Designing a minibinder for a Deinococcus PadR regulator

The target is a PadR family transcriptional regulator from Deinococcus, or possibly one domain of it.

Target sequence: MPVLGAQFHILFSLLDGEKHGYAIMKAVQEDTRGRLKLGPATLYTNLKKMLAQGLIAETEKEEQSERRRYYQLSDQGRTLVEDELQQLEATLNLARQRRITGA

Starting binder sequence: SKKLKVSIVIAMIEFMGDQNGDDDDEELFDIKMEFMMYKEKFKDLANSDDEEAEEIFEELFNEAKDVFEEFAELLKERQ

Predicted starting complex, target first:
Amino acid sequence: MPVLGAQFHILFSLLDGEKHGYAIMKAVQEDTRGRLKLGPATLYTNLKKMLAQGLIAETEKEEQSERRRYYQLSDQGRTLVEDELQQLEATLNLARQRRITGA
Amino acid sequence: SKKLKVSIVIAMIEFMGDQNGDDDDEELFDIKMEFMMYKEKFKDLANSDDEEAEEIFEELFNEAKDVFEEFAELLKERQ
């Protein structure tokens, strides 16, 4: 299990645009090198929670007539991910200064 | 009763969701997510004292019925 949880990876997967559920699962699986594979129930539960928190929004276009539900980052969600990425960068820099990563 | 009708629909959703374990199928994956959404909506309706509950049930059932029919067609295609 990655130390960063499902919520981070889901939000990260949406930085480059809206995705429907299957696409989110595949992106998360790829981004974690197969360490995190989200089933439909687990993904739905996480998405519902983040919708309620205002971190993502559902992007549904009637002209498509497709039943697929697309999700995208809200402004708040984008800020949250970007802040977390900044923190990760700072932590990585500290690790390098301490010669923990060998870089 | 409404509570009984909701229980039957939830049981059908759970049965249909158990019929395919292949999470690597794009269309089945997304439909299984919709099953989770409808399951929650029906559970909320069963606990509601809303006087419009019957109208809400009919509308919700009609929406879910379309999803059930699509799922059945997708399973046929995958045989």

All structures and outcomes here are computed rather than measured, and real binding may differ.

1. The first trial is M33F/M37R/E70T. In the binder's second helix, Met33 rests on target Gly21, Pro40, Leu43 and Tyr44, and Met37 on target Tyr44 and Arg69; in its third, Glu70 pairs with target Arg67. Predicted affinity after these swaps is reduced. Phe33 reaches further, to target Leu47 and Tyr71, and Arg37 forms a salt bridge with target Glu58 but lies near the like-charged Arg69. Thr70 makes no lasting contact, and binder Glu26 leaves target His20. The lost polar contacts may outweigh the added packing.

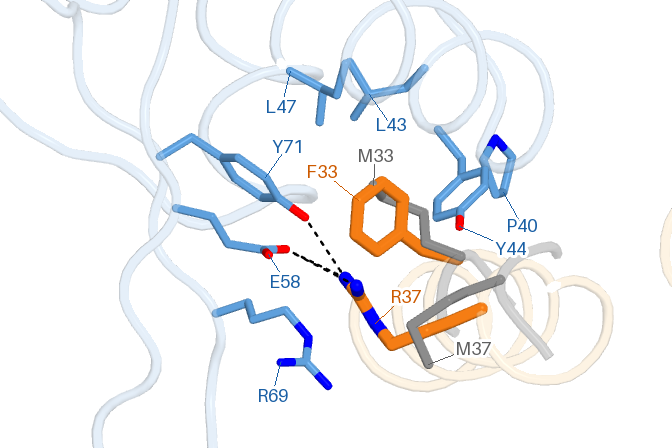
M33F and M37R beside target Tyr44, Leu47, Glu58 and Arg69, with old side chains gray, new ones orange and target residues blue. Here and below, any dashes link polar atoms that lie close in one sampled model; the discussion ignores those that don't recur across predictions.

2. I31V/M33F combines the same swap of binder Met33 with a shortening of Ile31, which lies off the interface. Predicted affinity goes down. Phe33 again reaches target Leu47 and Tyr71 but leaves Gly21, while binder Asp24 and Asp30 lose hydrogen bonds to target Tyr22 and His20, respectively. A rigid ring may seat the helix less well than flexible methionine, though I31V could contribute.

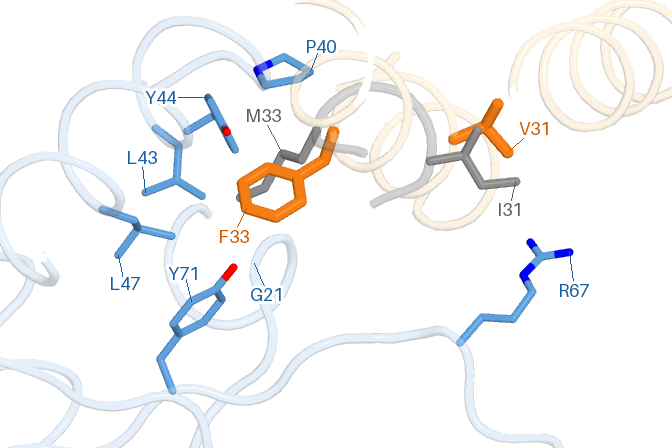
M33F and I31V, with target Gly21, Pro40, Leu47 and Tyr71.

3. M37R/E51P replaces binder Met37, which touches target Tyr44 and Arg69, and Glu51, a loop residue without a regular partner. Set against the running best, the variant is predicted to bind about equally well. Arg37 gives up Tyr44 and pairs with target Glu66 while staying close to Arg69, so gains and losses plausibly cancel. The starting design is kept.

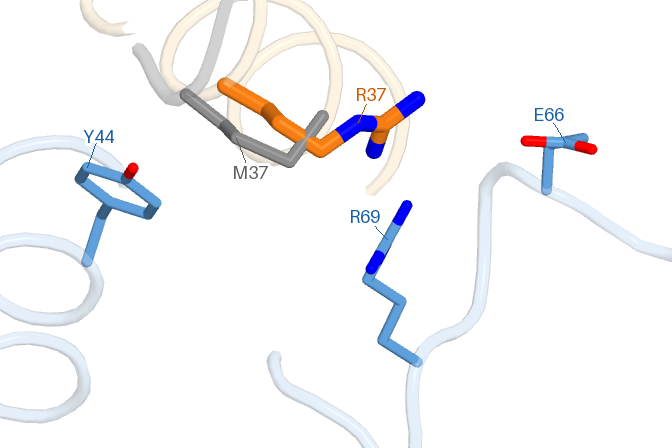
M37R among target Tyr44, Glu66 and Arg69.

4. D24A/E26K/E34K alters three acidic binder residues. Asp24 contacts target Tyr22 and Lys26, Glu26 engages target His20, Tyr22 and Arg68, and Glu34 pairs with target Arg67. Computed affinity is greatly reduced. Their salt bridges disappear, and the binder's new Lys26 sits near target Arg68. This basic part of the target probably needs an acidic partner, though each swap's share is unknown.

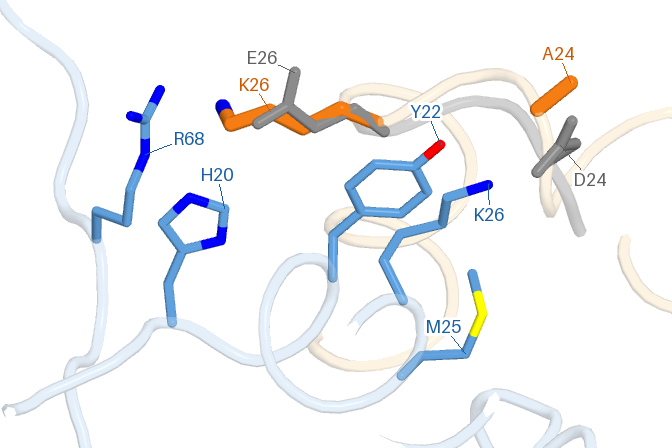
E26K and D24A near target His20, Tyr22, Lys26 and Arg68.

5. M36R/M37F/E40I changes binder residues surrounding target Tyr44. Met36 also touches target Ala41 and Met37 target Arg69, while Glu40 hydrogen-bonds to the tyrosine and pairs with target Lys48. Predicted affinity falls sharply. All the new side chains still meet Tyr44, but Ile40 cannot make glutamate's polar bonds, and binder Glu70 loses its salt bridge to target Arg67. These losses, or crowding around the tyrosine, may be responsible.

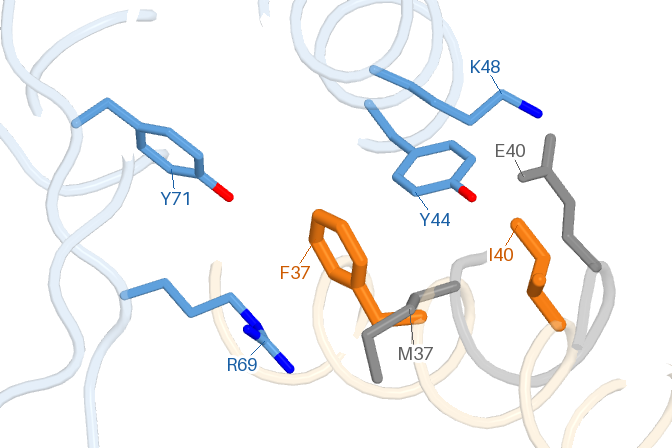
M37F and E40I with target Tyr44, Lys48 and Arg69.

6. In F29L/I31S, the binder's interface residue is Phe29, nestled among target Gly21, Tyr22, Met25, Gly39, Pro40 and Leu43. The variant is expected to bind far more weakly than the running best. No reliable bound arrangement emerges, so its contacts cannot be read. Leucine may fill the ring's site poorly, or serine at position 31 may destabilize the binder's helix.

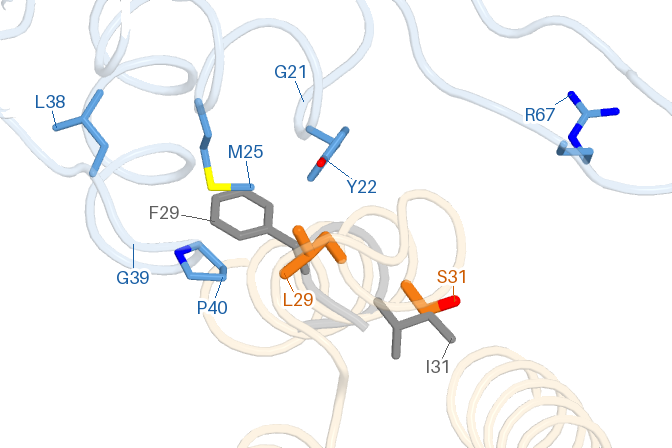
F29L and I31S, with target Tyr22, Met25 and Pro40.

7. K32V/M37I places beta-branched side chains at binder Lys32, which leans on target Pro40, and Met37, which lies against target Tyr44 and Arg69. Modelled affinity is reduced. Both new residues keep those partners, but binder Asp23 leaves target Pro40, and binder Glu34 switches from target Arg67 to Arg69. The contacts offer little explanation; the lower helix propensity of the new residues may matter.

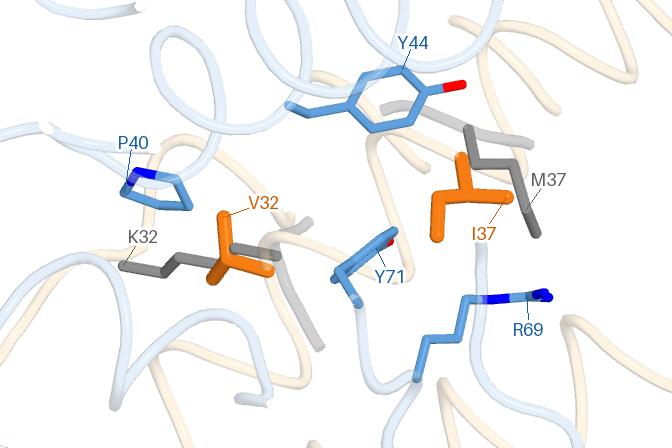
M37I and K32V beside target Pro40, Tyr44 and Arg69.

8. D18E/L28F/E40S changes binder Asp18 and Leu28, both outside the interface, and Glu40, the partner of target Tyr44 and Lys48. Predicted affinity goes up, and this variant becomes the running best. Ser40 hydrogen-bonds to Lys48 and leaves Tyr44, while binder Phe29 gains contact with target Leu38. A small polar residue may fit more easily here, though the other swaps could help by supporting the binder's fold.

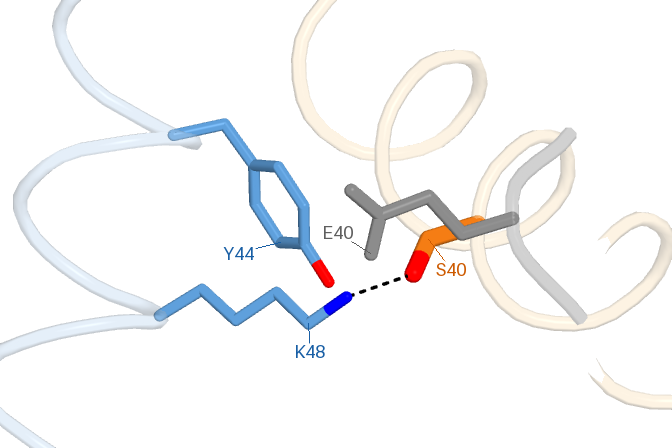
E40S with target Tyr44 and Lys48.

9. M36A/M37R replaces binder Met36, on target Ala41 and Tyr44, and Met37, on target Tyr44 and Arg69. The variant is predicted to bind more strongly than the running best and takes its place. Both new residues touch Tyr44, and Arg37 stays against Arg69 despite their like charges. Binder Glu34 and Asp44 gain salt bridges to target Arg69 and Lys48, respectively, and binder Met33 reaches target Tyr71. Since M37R brought no clear gain in trial 3, alanine may be letting the helix settle closer, but neither swap is tested alone.

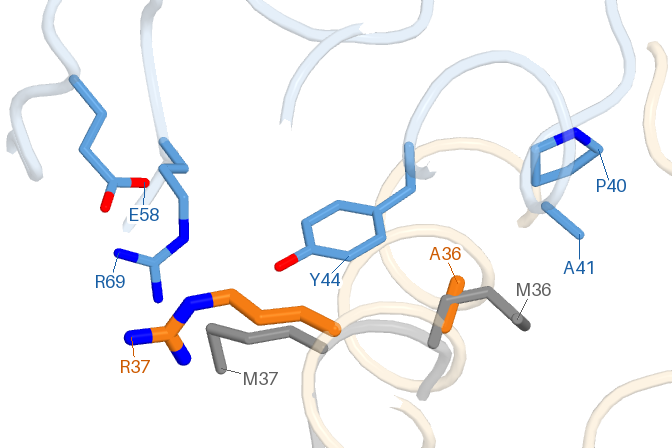
M37R and M36A near target Ala41, Tyr44 and Arg69.

10. M33F/F68Y swaps binder Met33, now touching target Gly21, Pro40, Leu43, Tyr44 and Tyr71, along with binder Phe68, off the interface. Expected affinity is reduced. Phe33 trades Gly21 for target Leu47, and binder Glu26 loses its hold on target His20. The ring may be disturbing the neighboring polar contacts, although an effect of F68Y cannot be excluded.

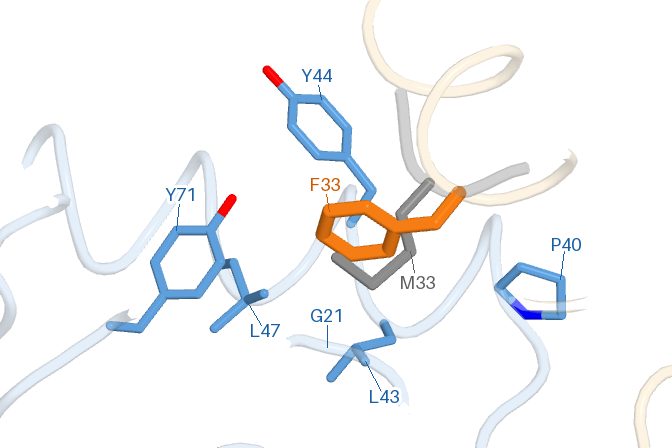
M33F among target Gly21, Leu43, Leu47 and Tyr71.

11. K32F/E34Q replaces binder Lys32, beside target Pro40, and binder Glu34, paired with target Arg69. Predicted affinity drops. Phe32 finds no additional partner, Gln34 loses the salt bridge, and binder Asp30 loses its hydrogen bonds to target His20 and Tyr22. The acid at position 34 may be useful partly because it offsets the repulsion between binder Arg37 and target Arg69.

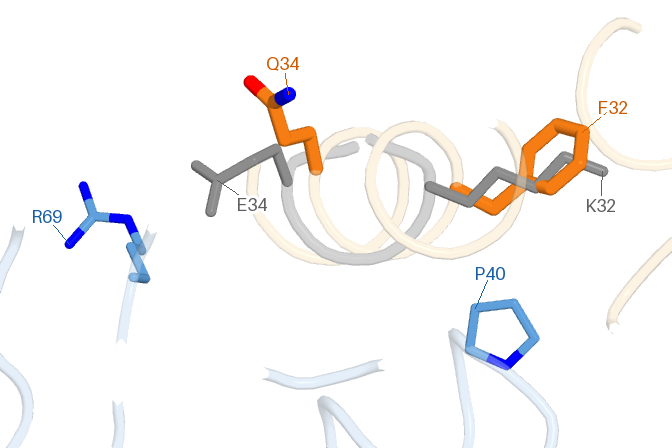
K32F and E34Q with target Pro40 and Arg69.

12. E27K/F29W/R37H alters binder Glu27, near the like-charged target Glu66; Phe29, in its site by target Met25 and Pro40; and Arg37, on target Tyr44 and Arg69. Against the running best, the variant is a far weaker predicted binder. Lys27 only grazes Glu66, Trp29 keeps the same neighbors, and His37 hydrogen-bonds to Arg69. Binder Asp23 leaves target Pro40, and binder Asp30 loses its hydrogen bond to target His20. Tryptophan may be too bulky, but the contacts hardly explain so large a fall.

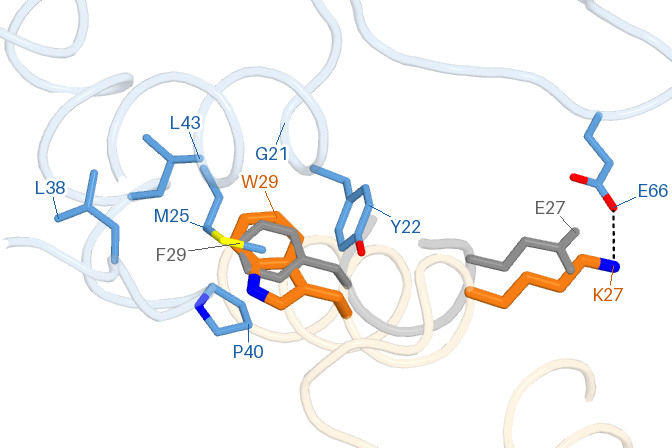
F29W and E27K with target Tyr22, Met25, Pro40 and Glu66.

13. M12K/M33F/L60V changes binder Met33, in its site by target Leu43 and Tyr44, plus Met12 and Leu60, which lie off the interface in the binder's first and third helices. Computed affinity is greatly reduced. The variant cannot be placed on the target with confidence. Adding a charge and shortening a hydrophobic side chain may weaken the helical bundle, on top of any cost from Phe33.

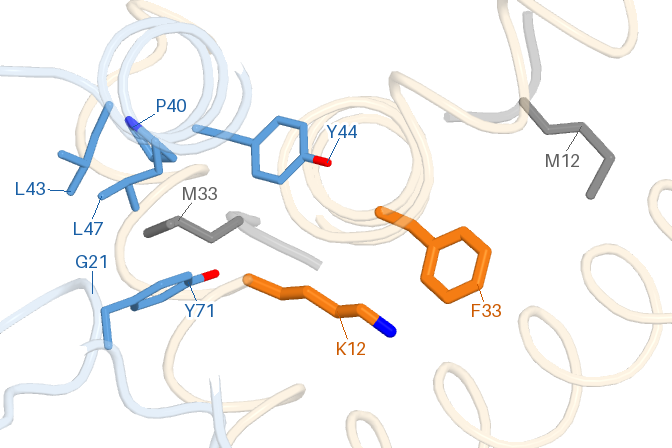
M33F and M12K, laid onto the earlier design's pose, with target Pro40, Leu43 and Tyr44.

14. E26H/D30T replaces two binder acids that hydrogen-bond to target His20. Glu26 also pairs with target Arg68, and Asp30 bonds to the backbone of target Tyr22. Predicted affinity goes down steeply. The bound position is too uncertain to assign new contacts. Histidine and threonine are polar, but probably cannot reproduce the charge and geometry of the carboxylates.

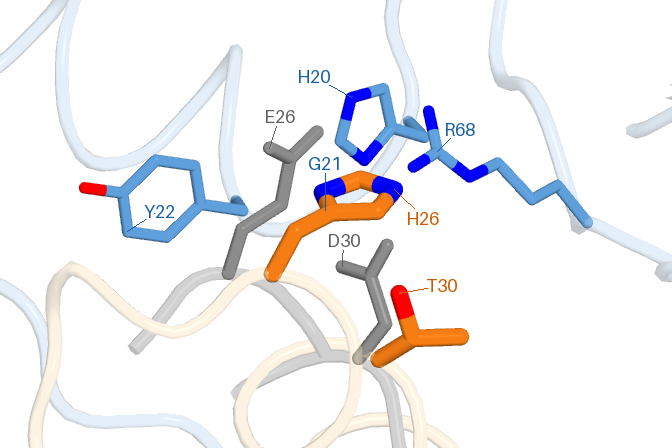
E26H and D30T, laid onto the earlier design's pose, near target His20, Tyr22 and Arg68.

15. K2A/G17A/M33F changes binder Lys2 and Gly17, neither in regular contact with the target, and Met33, which spans from target Gly21 to Tyr71. The variant is expected to bind more weakly than the running best. Phe33 again exchanges Gly21 for target Leu47, and binder Glu26 leaves target His20, although binder Asp30 gains a salt bridge to target Arg68. The recurrence with different companion swaps points toward the ring as a cause.

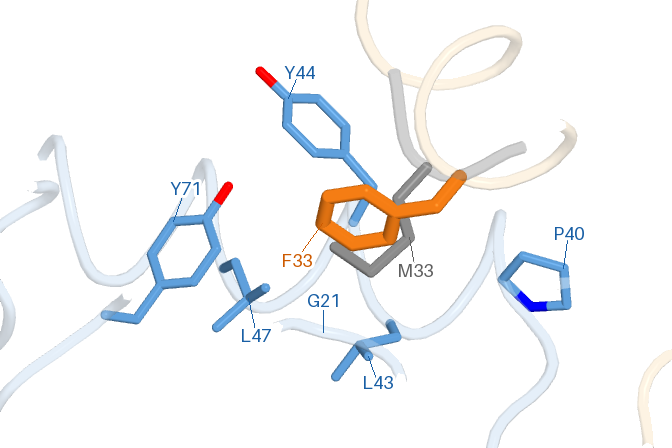
M33F beside target Gly21, Tyr44, Leu47 and Tyr71.

16. V9A/M33F/L75A makes the same swap of binder Met33 while trimming Val9 and Leu75, both outside the interface. Modelled affinity is greatly reduced. Phe33 has the same partners as in trial 15, and binder Glu26 again loses target His20. The interface does not account for the larger penalty, which may come from poorer packing within the binder.

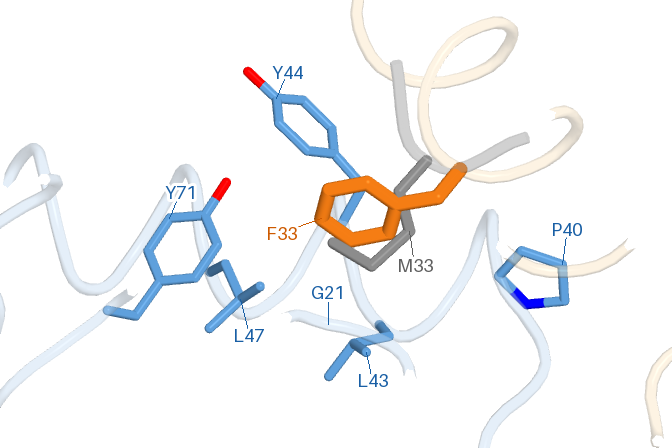
M33F with target Pro40, Leu43, Tyr44 and Leu47.

The best design overall comes from trial 9. It carries D18E/L28F/M36A/M37R/E40S, has a confidently modelled interface, and is predicted to bind far more strongly than the starting design.

Final binder sequence: SKKLKVSIVIAMIEFMGEQNGDDDDEEFFDIKMEFARYKSKFKDLANSDDEEAEEIFEELFNEAKDVFEEFAELLKERQ

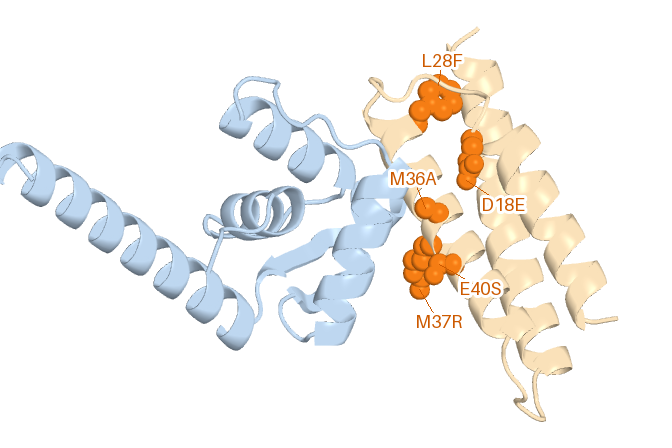
The whole final complex, with the target pale blue, the binder pale orange and side chains that differ from the start as orange spheres.

The predictions favor a binder whose second helix presents a hydrophobic center flanked by acids. At the center, they prefer Phe29 against target Tyr22, Met25 and Pro40, and flexible Met33 against target Leu43, Tyr44 and Tyr71. On one flank, binder Glu26 and Asp30 supply carboxylates to the target's His20, Tyr22 and Arg68 patch. On the other, binder Glu34 and Asp44 pair with target Arg69 and Lys48. Near target Tyr44 and Lys48, the favored combination is small Ala36, long Arg37 and small, polar Ser40, although their separate contributions are unresolved.

The predictions disfavor variants that remove or reverse the acids at binder positions 24, 26, 30 and 34, resize Phe29, or shrink or add charge to hydrophobic residues that may support the fold. Every variant with phenylalanine at position 33 also fares worse, even where the ring reaches new target residues. Added packing appears worthwhile only when the surrounding hydrogen bonds and salt bridges survive it.